Client: What are we starting from?

Consultant: A nanobody against a bacterial N-acetyltransferase domain-containing protein. Structures and binding changes alike are computed, not measured.

Client: The target sequence is: MTFWTAWDGDALLGCGALKSLGADHGEIKSMRTARAHLRKGVPQAVLTVLLNEAERRGYARINLETGSSPAFLPAHALYARNGFARCGPFGDYLPNAFSVFMSKALPVRPAW

The starting nanobody is: QVQLVESGGGLVQAGGSLRLSCAASGSSVGINNSGWYRQAPGKQRELVAAIFPDGILIYADSVKGRFTLSRDNAKNTVYLQMNSLKPEDTAVYYCNVTATGEYWGQGTQVTVSS

Backbone model:
Amino acid sequence: MTFWTAWDGDALLGCGALKSLGADHGEIKSMRTARAHLRKGVPQAVLTVLLNEAERRGYARINLETGSSPAFLPAHALYARNGFARCGPFGDYLPNAFSVFMSKALPVRPAW
Amino acid sequence: QVQLVESGGGLVQAGGSLRLSCAASGSSVGINNSGWYRQAPGKQRELVAAIFPDGILIYADSVKGRFTLSRDNAKNTVYLQMNSLKPEDTAVYYCNVTATGEYWGQGTQVTVSS
């Protein structure tokens, strides 16, 4: 699992991680943004890095799990405008009322 | 067309420092969306550090606190200051710029001996 962090100088703005779920399948994990910096495009910048890395790894699909409460509506909107759609549980996840699962198909990229 | 020229690589002892430079030339393309990738032998290329047009800096967690990306818009050059180098930092380092297209340098070798 690989982590990236976002910064303004020495101020931590947010983070995200990419985990392999198999030969061509990845999961976005640990998406977090400092509340003071949500307006600065930080979640989009981190997500862009993660999606580019997933494509470079040759993943055909990338999934995530996020919260279901209203506090997560901005995250749902971010993922939706980046091509994620609701899906069922994946990997070892079980359905539960506190989780939303989303998935995006990725274009196949030639090896570098 | 845009051309990217990396420099500053070489052989150093663990704990040492190197400063990589990537000078962009050609059309009036800026370096506001640029970064450094690395590729160790037998591994996939990975993002090390990037800067987005709005100034947000992204680092791989493995290098944050040791590596610093900066840019000089007057010289159209992006830098990677690499401190406290470890043998696992050994790789070919590539500069990347995204503008009207995606551009890559030819790479510069960094070798860190124990």

How does it sit, numbering each chain sequentially?

Consultant: Binder L57, Y59 and D61 pair backbone to backbone with the target's F3–W7 strand. CDR2 residues F52, I56 and I58 cover a largely hydrophobic patch around target A45 and V49, while framework Y37 hydrogen-bonds to target R56.

Client: What happens with D54I and Y59N in the binder?

Consultant: D54 has no steady contact; Y59 pairs with target T5 and rests on W7. Predicted affinity is far lower, and no reliable pose emerges. Either edit could be responsible.

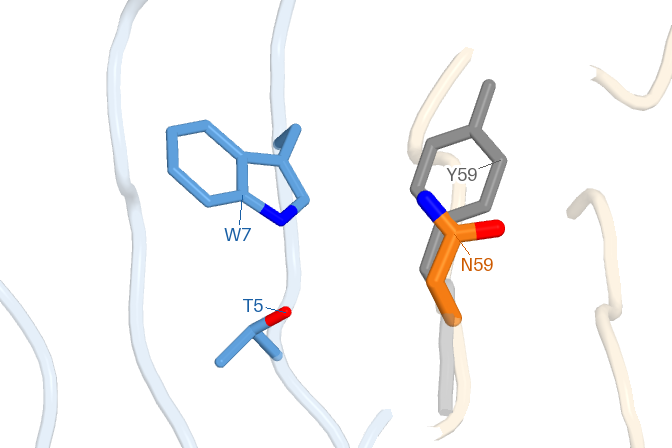
Y59N near target T5 and W7, with the old side chain gray, the new one orange and target residues blue. These views use one predicted model apiece and draw its polar contacts as dashes; some don't hold up in repeat predictions, and the text doesn't count them.

Client: And G55A with I56V?

Consultant: G55 grazes target W7, and I56 packs against G41, V42 and A45. This mutant underperforms in silico. A55 still grazes W7, but V56 meets target L13 instead, perhaps being too short for the helix.

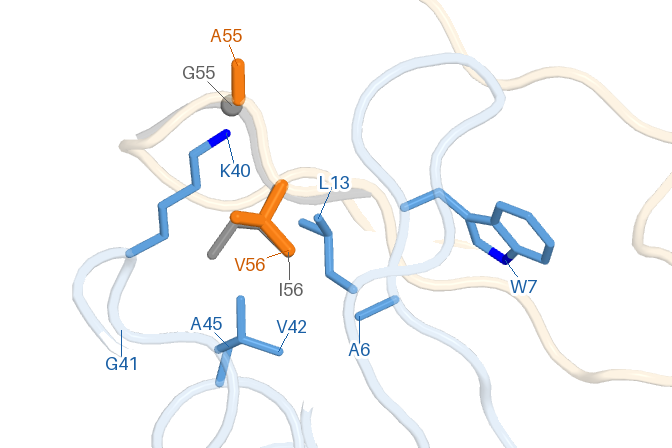
G55A and I56V near target W7, L13, V42 and A45.

Client: What about D54S alone?

Consultant: D54 lacks a steady partner. Predicted affinity is higher, so this becomes the running best. S54 only brushes target R39, which explains little; shedding an unpaired charge may help.

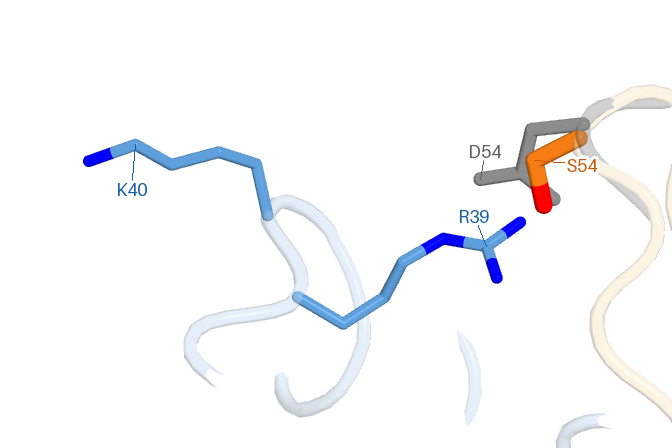
D54S near target R39 and K40.

Client: Then S54T with E102S?

Consultant: S54 brushes target R39, and CDR3's E102 brushes R56. Predicted affinity is about level, and the running best stays. Neither new residue holds a contact, suggesting those light touches matter little.

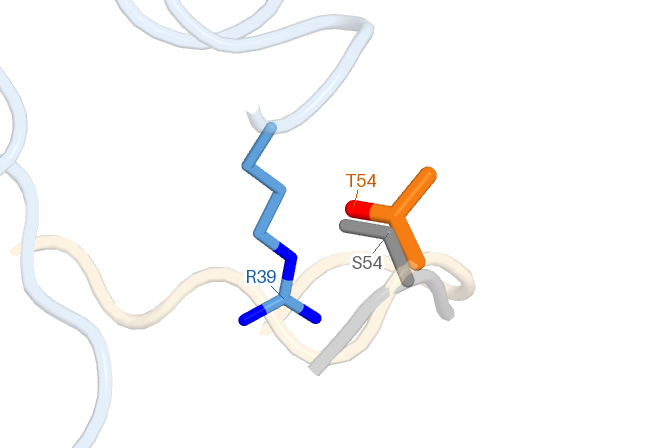
S54T near target R39.

Client: How do N33W and N96D fare?

Consultant: Neither asparagine, in CDR1 or CDR3, has a steady contact. The mutant outperforms the running best in silico, and both edits carry forward. W33 lies against target T48 and N52, D96 grazes R56, and binder Y37 gains a hydrogen bond to target N52. The large ring plausibly covers more helix, though the acid could contribute.

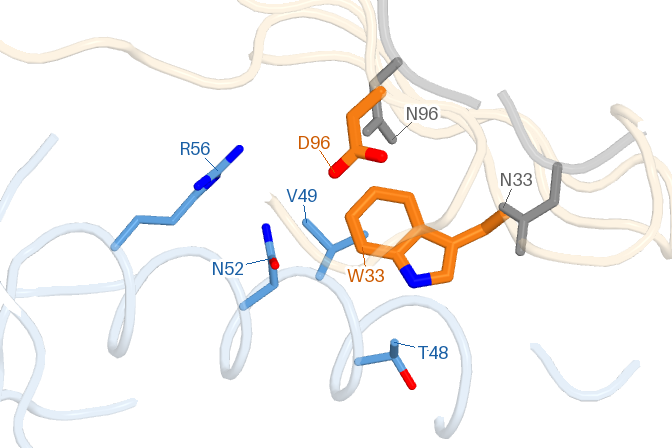
N33W and N96D near target T48, N52 and R56.

Client: What about Y59G and G101A?

Consultant: Y59 pairs with target T5 and rests on W7; CDR3's G101 skims R56. By the model, binding is about as likely, so neither is kept. G59 retains the backbone bond, and A101 reaches target W112. The tyrosine ring seems dispensable, unless alanine compensates.

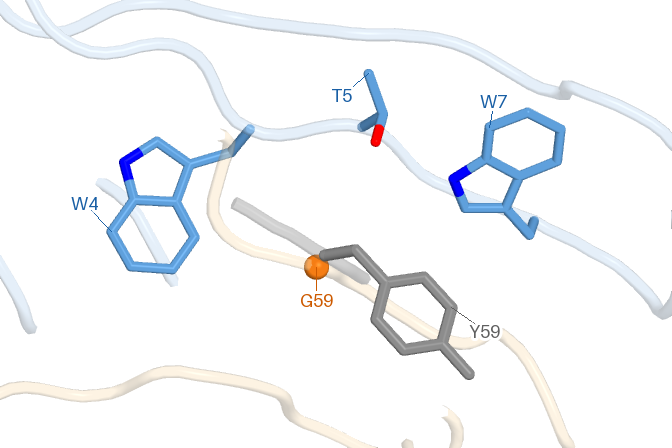
Y59G near target W4, T5 and W7.

Client: And Y59W with G101M?

Consultant: These replace the same tyrosine on target T5 and W7 and glycine beside R56. Predicted affinity is lower. W59 keeps both contacts and M101 packs against target N52 and R56, but binder Y37 loses its bond to R56. Crowding is possible, though that bond also vanishes harmlessly in the previous mutant.

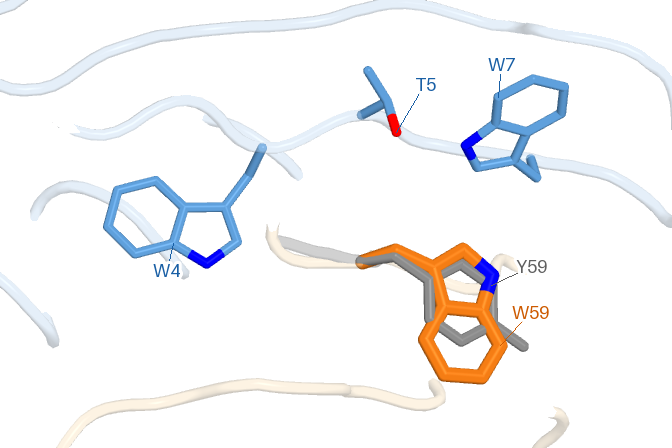
Y59W near target W4, T5 and W7.

Client: What does F52H do?

Consultant: F52 covers target A45, T48 and V49. The mutant is far less likely to bind, by the model, and has no dependable pose. A smaller, polar ring probably suits this greasy patch poorly.

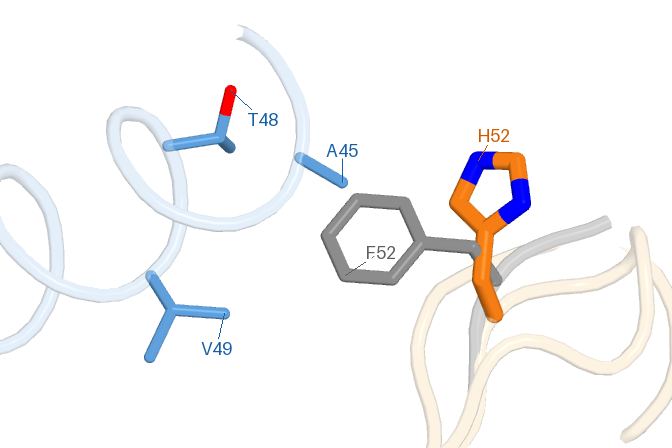
F52H near target A45, T48 and V49.

Client: And F52L with I58V?

Consultant: F52 covers that patch, while I58 bridges target W4 and A6 on the strand and A45, V46 and V49 on the helix. The pair underperforms heavily in silico. L52 retains only A45, and V58 loses A45 and V46. Both remain hydrophobic, so size and shape likely matter too.

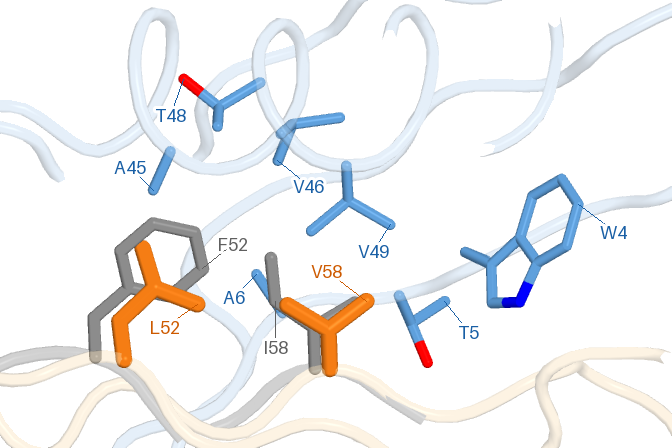
F52L and I58V near target W4, A6, A45, V46 and V49.

Client: What about W33T with S34P?

Consultant: W33 lies on target T48 and N52; S34 has no steady partner. Predicted affinity is much lower. Neither replacement holds a contact, and binder Y37 loses its bond to target N52. The missing ring or a proline-distorted backbone could explain it.

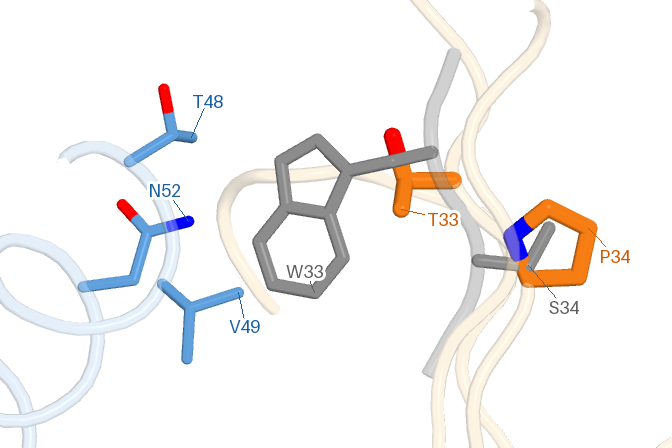
W33T and S34P near target T48, V49 and N52.

Client: How about I58T and G101S?

Consultant: I58 bridges the target's strand and helix, and G101 skims its R56. By the model, binding is much less likely. S101 hydrogen-bonds to R56, but T58 keeps only target A6 and V49. A small polar residue probably fills this hydrophobic space badly.

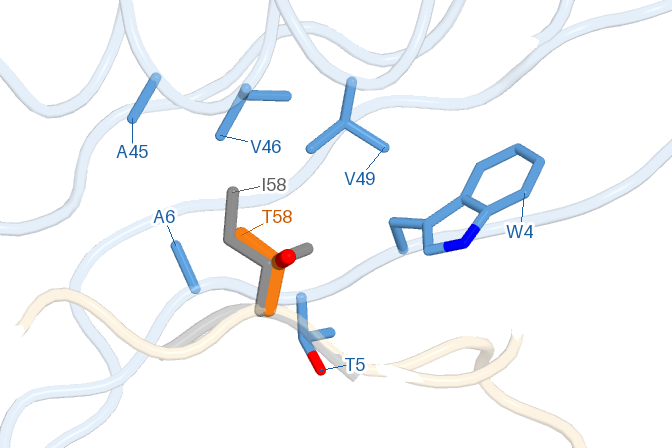
I58T near target W4, A6, A45, V46 and V49.

Client: And W33T with D96N?

Consultant: W33 covers target T48 and N52, and D96 grazes R56. This mutant underperforms by a wide margin in silico. Both positions lose contact, although binder E102 gains a salt bridge to target R56. Losing the ring is again a likely contributor.

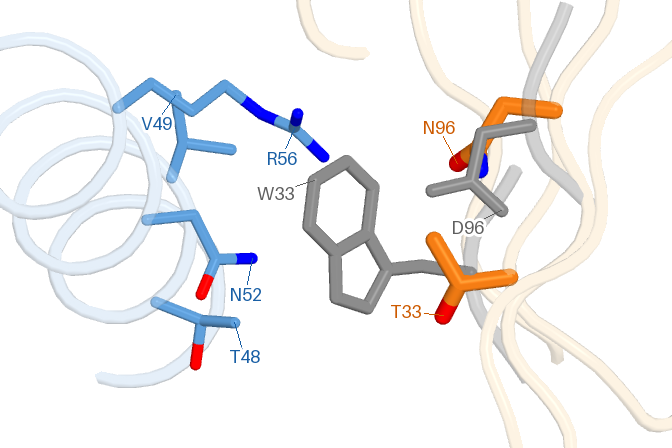
W33T and D96N near target T48, N52 and R56.

Client: What about W33T with G101R?

Consultant: The originals touch target T48 and N52 and, lightly, R56. Predicted affinity is far lower. T33 holds nothing, while binder R101 meets target N52 but sits near the like-charged R109. Repulsion may contribute, yet three large drops sharing W33T point toward the tryptophan, without isolating it.

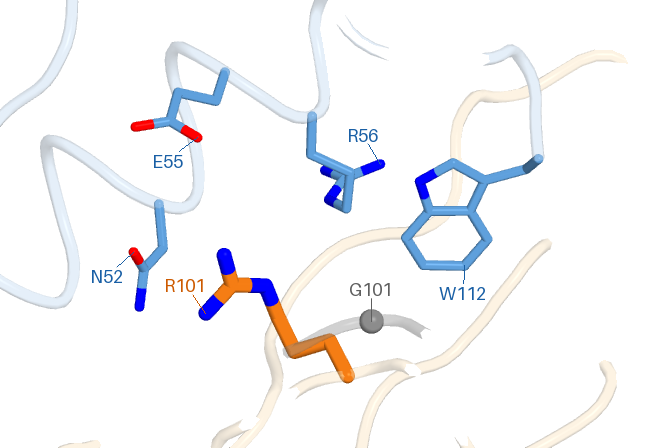
G101R near target N52, E55, R56 and W112.

Client: How do L57A and Y59Q compare?

Consultant: L57 pairs with target W7, and Y59 pairs with T5 while resting on W7. The mutant roughly matches the running best in silico and is not kept. All those contacts persist, probably because strand pairing depends on the backbone.

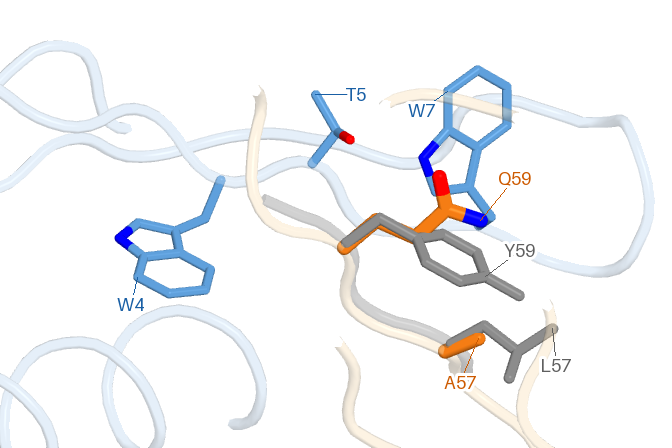
L57A and Y59Q near target W4, T5 and W7.

Client: And G55P with L57R?

Consultant: G55 grazes target W7, with which L57 pairs. The mutant is more likely to bind, by the model, and becomes the running best. P55 brushes target W7 and D8, and binder R57 keeps the backbone bond. Proline may stiffen the turn, or arginine may complement the acidic D8, though no salt bridge appears.

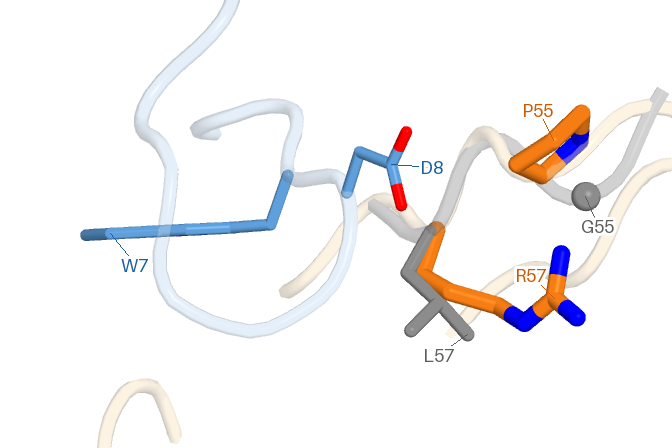
G55P and L57R near target W7 and D8.

Client: What about I56S and I58A?

Consultant: I56 packs against target V42 and A45, and I58 bridges strand and helix. Predicted affinity is far lower, with no trustworthy pose. Shrinking both probably hollows out the interface's hydrophobic core.

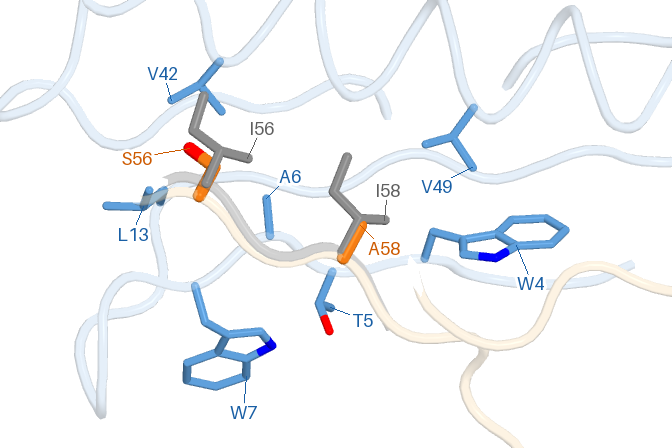
I56S and I58A near target W4, A6, V42 and V49.

Client: Which design is best overall?

Consultant: The one carrying N33W, D54S, G55P, L57R and N96D. Its modelled interface is confident, and its predicted affinity is far higher than the start's.

Its sequence is: QVQLVESGGGLVQAGGSLRLSCAASGSSVGINWSGWYRQAPGKQRELVAAIFPSPIRIYADSVKGRFTLSRDNAKNTVYLQMNSLKPEDTAVYYCDVTATGEYWGQGTQVTVSS

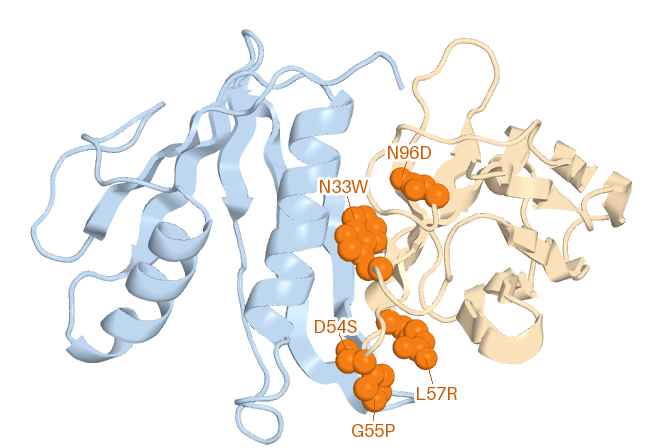
The final complex, with the target pale blue, the binder pale orange and side chains changed from the start as orange spheres.

Client: So what does this target want?

Consultant: The predictions favor large hydrophobic side chains against its helix: binder F52 over target A45 and V49, I56 over V42 and A45, I58 between helix and strand, and W33 over T48 and N52. They favor backbone pairing with the target's strand through binder 57, 59 and 61; side chains at 57 and 59 have some latitude. Binder 54 suits a small, neutral polar residue, and P55 with R57 is favored as a pair, as is D96 with W33.

Avoid smaller or more polar residues at binder 33, 52, 56 and 58. Be wary of long side chains at 101, particularly a positive one near target R109, although that evidence comes only from paired edits.